The binder covered a mostly helical surface of a DUF1273 family protein from Lachnospiraceae, where exposed aliphatic and tyrosine side chains lay among charged and polar ones.

Target sequence: MKMCVTGHRPNKLYGYDLTDDRWIALKEDFKQILIENKCDEAITGMALGVDTIFAYAVLELKEDGHDIKLHCAVPCRNFSGKWNIYDRVKYRNIISLADTVKLVSDEEYKPYLMQKRNEYMVDHSDKVIAVWDGSKSGTKNCIDYAKKVGKDIIFVQP

The starting design, a 64-residue minibinder with three helices: FKTPEEYEKKARELFEDLMKHQSERSREYVSKLLEKVIEYIRARVKSEEEFLKALDKVFDEAKR

Folding the sequences together gives this model.
């Protein structure tokens, strides 16, 4: 079972402090979903927020002895290049612990490359986990693509 | 961040923040990465660019 995640950036959800109890609760929800679905490969888009918490959930399952791999789908060159140094260090740490990393587009940042990365993740997954508040967003765009190509979606309420 | 001591302090702050999301085993792993960053800083880091390169180098070498 291969699963990817889509969800909001920190400013639309629980903010930038990933030790917030709401972020921790979401991480535990992801771990339960991954176990229940017998996920053996989990795919993150490496964005701040939901993507990062999902990566931490997968890494904790690996540490606990679960047979699960982390695949990082990076949308473009220098994706984290303008992030503050604390977020860049977290990004680099996750990449160093991942089983595989895919640079989806070997190009500098362009907005449409985020959706191209979303479509890559959905195409390589059996199910999509969506953390979505119902608003128009990159999360909605990923959900719409998943529906279009016939992938099952597990919705997690923020 | 002008002196090696200032870059060492910053590296410790960054890795202390990183530790908040680590398991016990991963904390040991990340602590060893910090030791390597400190070694590179002491060898000759005098600019923000060299500091960022030292961080990147340690994470690149640590790929599992």
């Amino acid at each position: 079972m291969k699963m990817c995640v889509t969800g909001h950036r920190p400013n639309k959800l629980y903010g930038y402090d990933l030790t917030d109890d709401r972020w921790i609760a979401l991480k535990e929800d992801f771990k339960q979903i991954l176990i229940e679905n017998k996920c053996d490969e989990a795919i993150t888009g490496m964005a701040l927020g939901v993507d990062t918490i999902f990566a931490y959930a997968v890494l904790e399952l690996k540490e606990d002895g679960h047979d699960i791999k982390l695949h990082c789908a990076v949308p473009c060159r220098n994706f984290s290049g303008k992030w503050n140094i604390y977020d860049r260090v977290k990004y680099r740490n996750i990449i160093s612990l991942a089983d595989t990393v895919k640079l989806v587009s070997d190009e500098e940042y362009k907005p449409y490359l985020m959706q191209k990365r979303n479509e890559y993740m959905v195409d390589h997954s059996d199910k999509v986990i969506a953390v979505w508040d119902g608003s128009k967003s990159g999360t909605k765009n990923c959900i719409d693509y998943a529906k279009k190509v016939g992938k099952d979606i597990i919705f997690v309420q923020p | 961040f002008k002196t090696p001591e200032e870059y060492e302090k910053k590296a410790r702050e960054l890795f202390e923040d990183l530790m908040k999301h680590q398991s016990e085993r991963s904390r040991e792993y990340v602590s060893k990465l910090l030791e390597k960053v400190i070694e590179y800083i002491r060898a000759r880091v005098k600019s923000e660019e060299e500091f960022l390169k030292a961080l990147d180098k340690v994470f690149d070498e640590a790929k599992r």

Binder helices 1 and 3 lay against the target helix spanning I85 to L97, while the loop after helix 1 reached target E63. All structures and outcomes here were computed, and none was measured in an assay.

## Trial 1: R64V

Binder R64, the last residue, had no steady target contact. Taken alone, the R64V variant was predicted to bind about as tightly as the starting design, which remained the running best. Valine made no steady contact either, probably explaining the indifference.

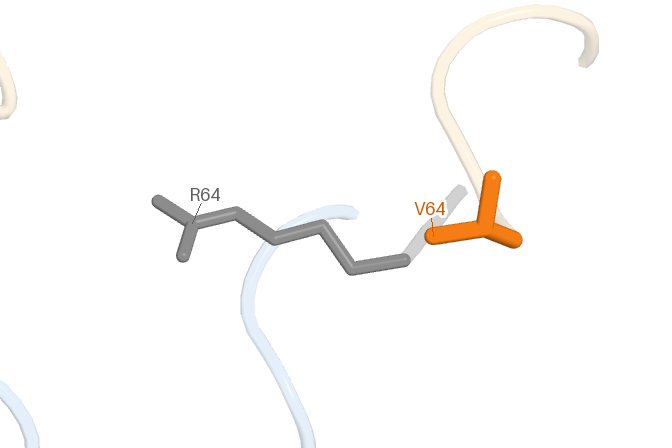
R64V, with no target residue near enough to draw; close-ups show old side chains in gray, new ones in orange and target residues in blue. The close-ups each come from a single predicted structure, whose polar contacts are dashed; the text counts only contacts that most of the models share.

## Trial 2: L52E

Binder L52, in helix 3, rested against target I85. The L52E replacement boosted predicted affinity and was carried forward. Glutamate kept that contact and added a salt bridge to target R88, which apparently outweighed a lost hydrogen bond between binder K10 and target Y86.

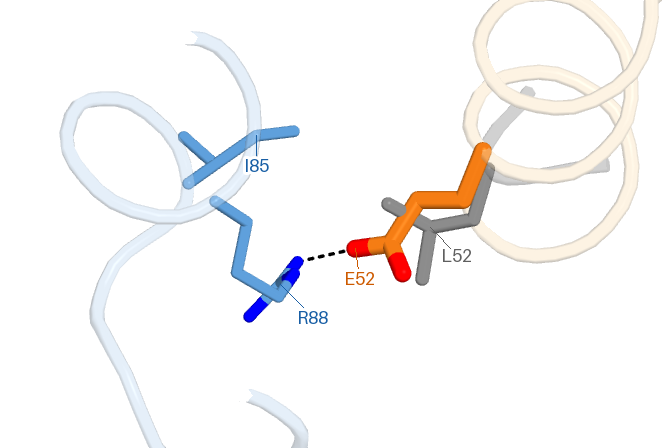
L52E with target I85 and R88.

## Trial 3: R25L/L33Y/F59M

In binder helix 2, R25 grazed target E63 and L33 grazed target N93; F59, in helix 3, lay against target V89, R92 and N93. Set against the running best, the variant was a far weaker predicted binder and was discarded. It could not be placed reliably, so contacts offered no explanation.

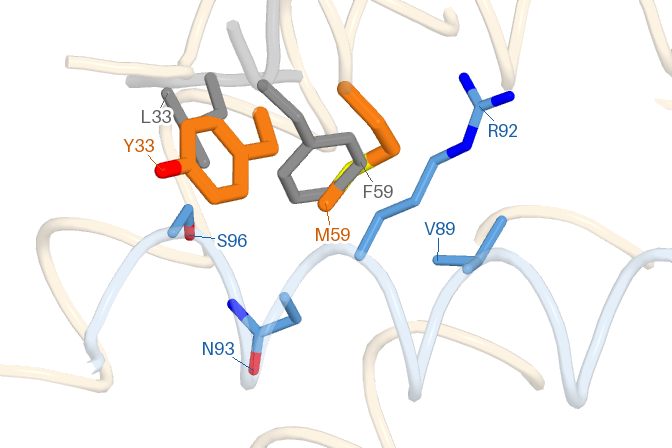
F59M and L33Y with target V89, R92, N93 and S96.

## Trial 4: S23D/S26M/E52L

Binder S23 (loop) and S26 (helix 2) brushed target E63, while E52 paired with target R88. This variant was expected to bind less tightly than the running best and was dropped. Its pose was uncertain, although removing the salt-bridging carboxylate plausibly contributed.

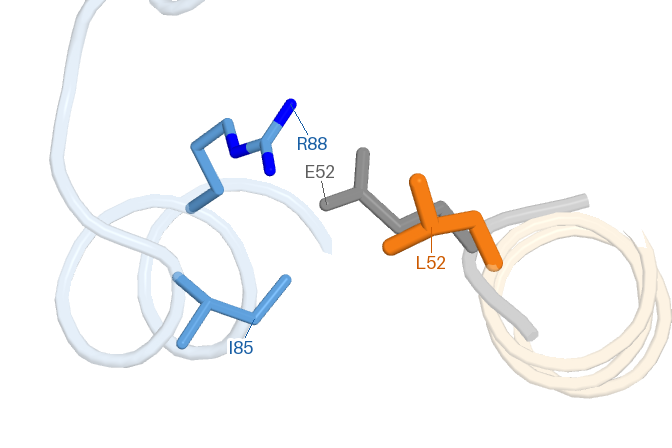
E52L with target I85 and R88.

## Trial 5: S26R

Binder S26 made only slight contact with target E63. The S26R replacement left predicted affinity about unchanged and was not kept. Arginine formed a salt bridge with target E63, but binder Y29 lost its hydrogen bond to target S96, perhaps offsetting the gain.

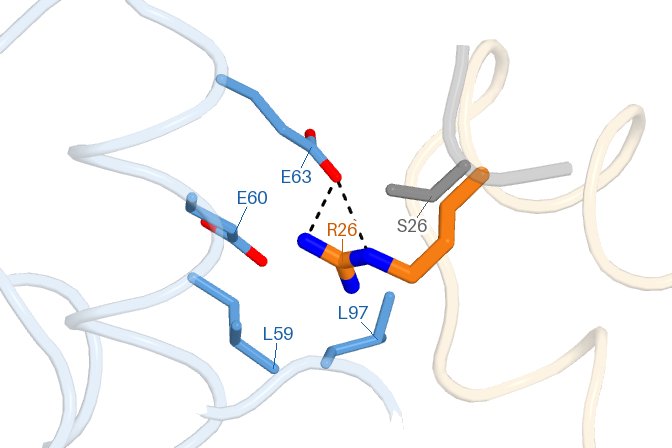
S26R with target L59, E60, E63 and L97.

## Trial 6: S23N/Y29I/F59W

Binder S23 skimmed target E63, Y29 (helix 2) touched target S96 and L97, and F59 covered target V89, R92 and N93. The variant was modelled as a much weaker binder than the running best and was rejected. No reliable pose emerged; tryptophan may have been too bulky, but its effect was not isolated.

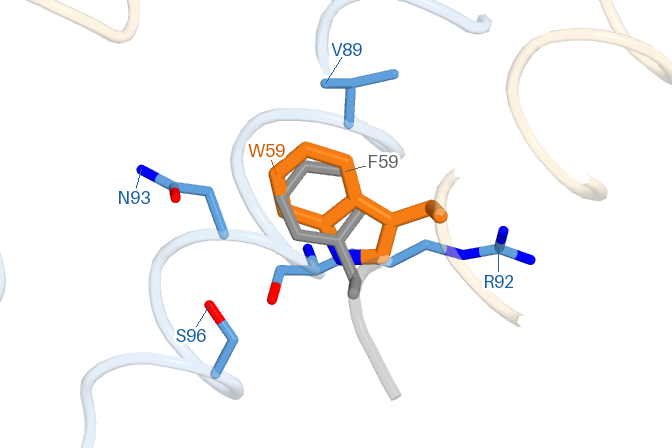
F59W with target V89, R92, N93 and S96.

## Trial 7: Y29R

Binder Y29 hydrogen-bonded to target S96 and leaned on target L97. Taken alone, Y29R was predicted to bind more tightly than the running best and replaced it. Arginine preserved both contacts and added a hydrogen bond to target N93, while binder R25 gained one to the backbone of target E63. A long side chain with several donors probably suited this partly polar patch.

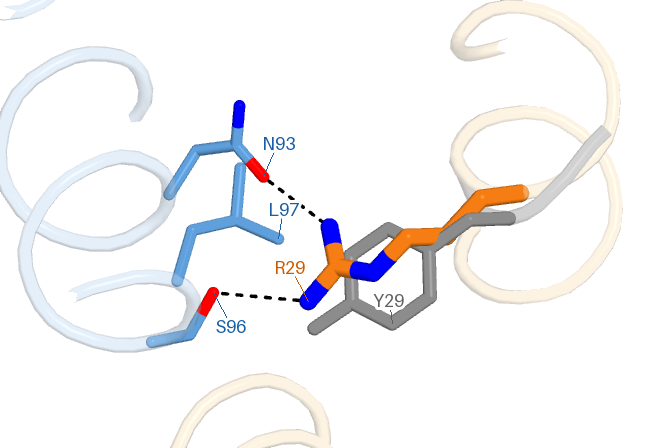
Y29R with target N93, S96 and L97.

## Trial 8: L14V/H21T/Q22L

In binder helix 1, L14 contacted target I85, Y86 and V89, and H21 contacted target L18, T19 and Y56; loop residue Q22 grazed target Y56 and N93. The replacements together raised computed affinity and were retained. V14 kept leucine's partners, T21 hydrogen-bonded to target Y56, and L22 settled against that tyrosine. Binder K10 also regained its bond to target Y86. Engaging target Y56 through both polar and nonpolar contacts may have helped.

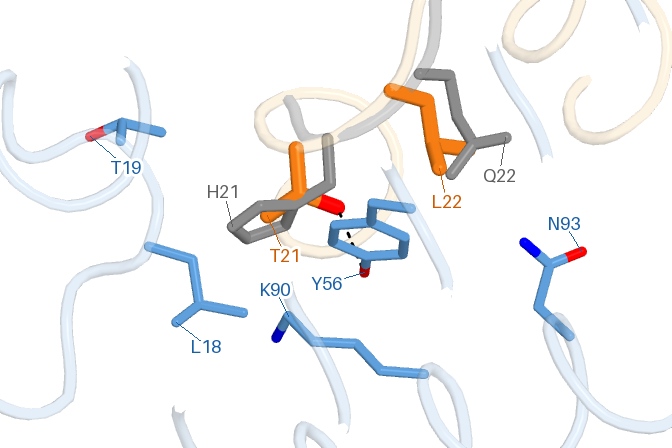
H21T and Q22L with target L18, T19, Y56, K90 and N93.

## Trial 9: R25K

Binder R25 donated a hydrogen bond to the backbone of target E63. Set against the running best, R25K was a roughly equivalent predicted binder, so arginine stayed. Lysine scarcely reached that glutamate, suggesting that the bond mattered little when the positive charge remained.

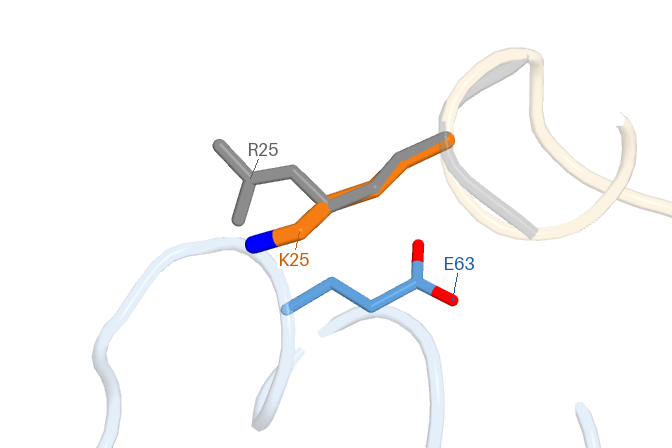
R25K with target E63.

## Trial 10: E52L

Binder E52 formed a salt bridge with target R88. On its own, E52L was expected to bind far less tightly than the running best and was discarded. Leucine only brushed target I85 and R88. Together with trial 2, this pointed to charge pairing as the position's main contribution.

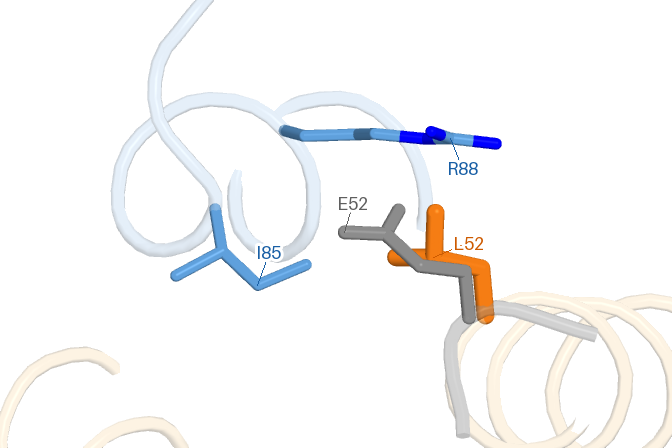
E52L with target I85 and R88.

## Trial 11: P4K/L55I/K57E

Binder L55 (helix 3) rested on target I85, whereas P4 (helix 1) and K57 (helix 3) had no steady target partner. The combination boosted predicted affinity and was carried forward. I55 still touched target I85, K4 and E57 stayed off the interface, and binder D56 gained a salt bridge to target R88. That indirect gain may explain the improvement.

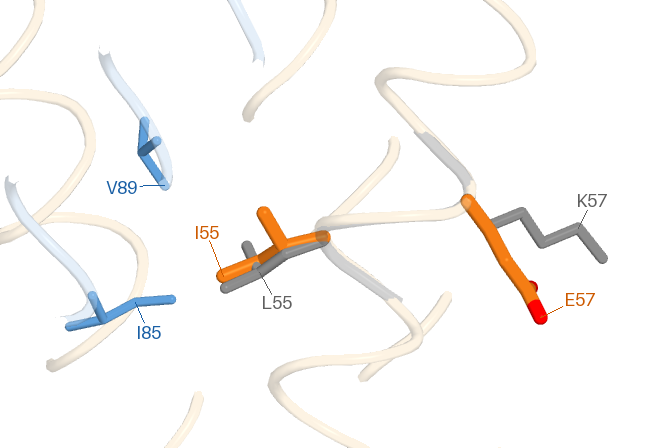
L55I and K57E with target I85 and V89.

## Trial 12: K10D/T21V/E52M

Binder K10 (helix 1) and T21 hydrogen-bonded to target Y86 and Y56, respectively, and E52 paired with target R88. The variant was a weaker predicted binder than the running best and was dropped. D10 made no steady contact, V21 lay against target L18, Y56 and K90, and M52 against target I85 and R88. Nonpolar contact apparently could not replace the lost hydrogen bonds and salt bridges, including that from binder D56 to target R88.

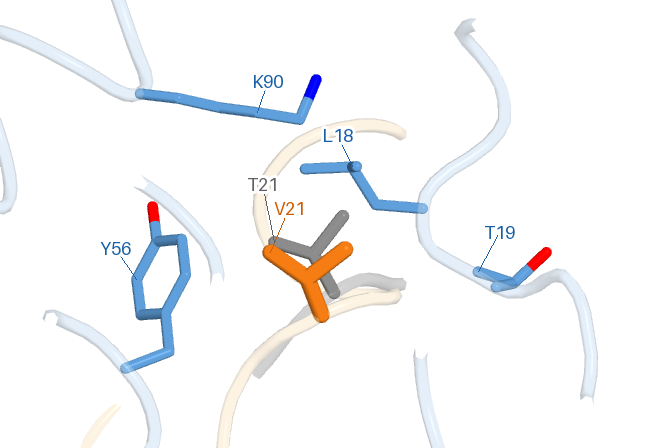
T21V with target L18, T19, Y56 and K90.

## Trial 13: V14F/L18Y/S26H

Binder V14 touched target I85, Y86 and V89; binder L18 (helix 1) touched target V89, K90 and N93; and binder S26 now hydrogen-bonded to target E63. This variant was predicted to bind much less tightly than the running best and was rejected. Y18 hydrogen-bonded to target Y56 and N93, but F14 lost target I85, and H26 moved to target L59 and L97. Binder D17 and T21 lost their bonds to target K90 and Y56, suggesting that the larger rings disturbed neighboring contacts.

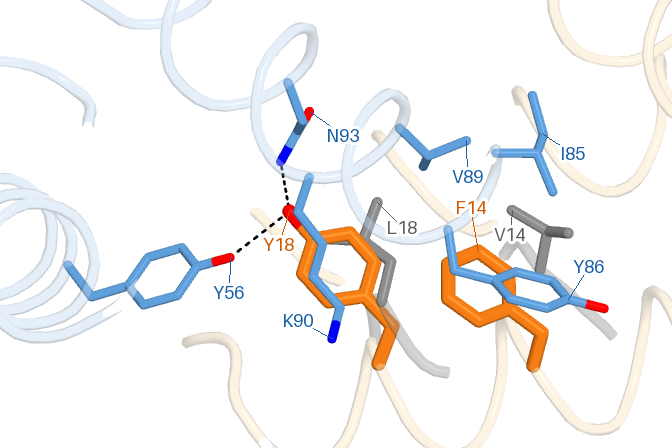
L18Y and V14F with target Y56, I85, Y86, V89, K90 and N93.

## Trial 14: D17N/S23T/R44G

Binder D17 (helix 1) touched target Y86 and formed a salt bridge with target K90. In the binder's loops, S23 hydrogen-bonded to target E63 and R44 had no steady contact. The replacements improved modelled affinity and were kept. N17 held both partners, now with a hydrogen bond to target K90, and G44 remained off the interface. T23 kept serine's bond and added packing against target E60 and E63, a possible benefit of its extra methyl group.

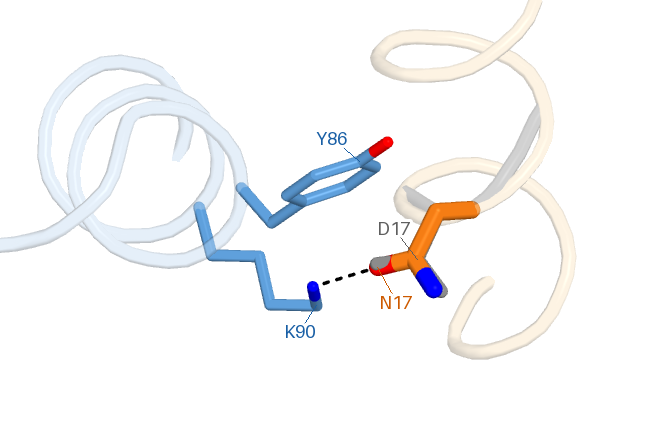
D17N with target Y86 and K90.

## Trial 15: N17E/R25F/K63L

Binder N17 hydrogen-bonded to target K90, R25 to the backbone of target E63, and K63 (helix 3) to the backbone of target I95. Set against the running best, the variant was a weaker predicted binder and was not adopted. E17, F25 and L63 rested against target Y86, E63 and S96, respectively, without those bonds, and binder D56 lost its backbone hydrogen bond with target R92. These polar losses probably contributed.

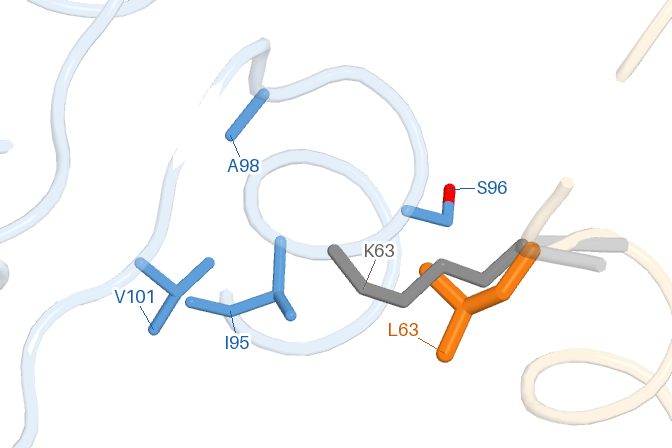
K63L with target I95, S96, A98 and V101.

## Trial 16: N17E/T23D/R25F

Binder N17 contacted target Y86 and K90, T23 contacted target E60 and E63, and R25 bonded to the latter's backbone. This variant was expected to bind far less tightly than the running best and was discarded. E17 and F25 again lacked hydrogen bonds, D23 sat near target E60, and binder S26 lost its bond to target E63. Repulsion between carboxylates may explain why the decline exceeded that in trial 15.

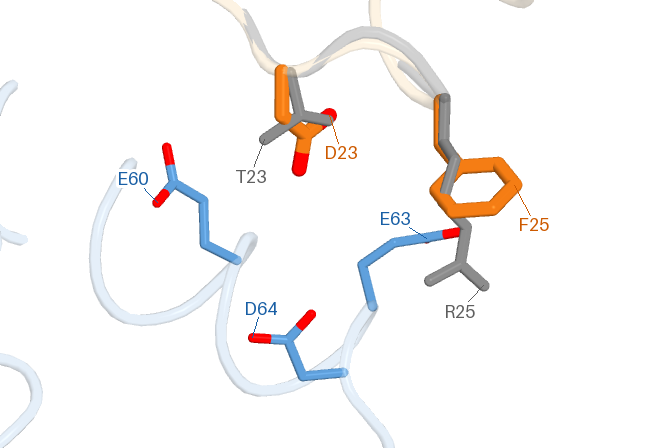
T23D and R25F with target E60, E63 and D64.

## Trial 17: R29K/E52L/F59Y

Binder R29 engaged target N93, S96 and L97, E52 paired with target R88, and F59 covered target V89, R92 and N93. The replacements compromised predicted affinity and were dropped. K29 had no steady contact, L52 offered only packing, and Y59 hydrogen-bonded to target N93 but left target V89. The missing salt bridge was a likely contributor, given trial 10.

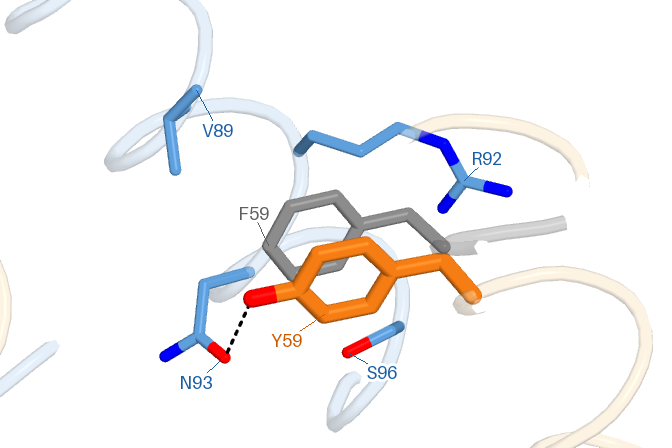
F59Y with target V89, R92, N93 and S96.

## The best design and the target's preferences

The best design came from trial 14 and carried L52E, Y29R, L14V/H21T/Q22L, P4K/L55I/K57E and D17N/S23T/R44G. It was predicted to bind far better than the start, with a confidently modelled interface.

Final sequence: FKTKEEYEKKAREVFENLMKTLTERSRERVSKLLEKVIEYIRAGVKSEEEFEKAIDEVFDEAKR

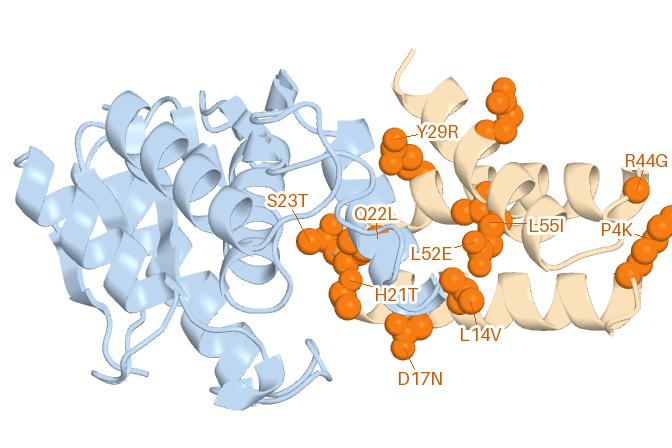
The final complex, with the target in pale blue, the binder in pale orange and side chains that differ from the start as orange spheres.

The predictions favored a nonpolar center, with binder V14, L18, I55 and F59 around target V89 and its neighbors, bordered by polar contacts. The clearest evidence, from single replacements, supported glutamate at binder position 52 facing target R88, and arginine at 29 reaching target N93 and S96. Binder D56 and D60, never varied, supplied further acids opposite target R92.

Grouped replacements more tentatively favored binder T21 and L22 against target Y56, a small neutral hydroxyl residue at binder position 23, and hydrogen-bonding side chains at 17 and 63. The predictions disfavored leucine at 52, along with combinations that put larger rings at 14, 18 or 59, placed an acid near target E60, or traded polar bonds for nonpolar contact alone.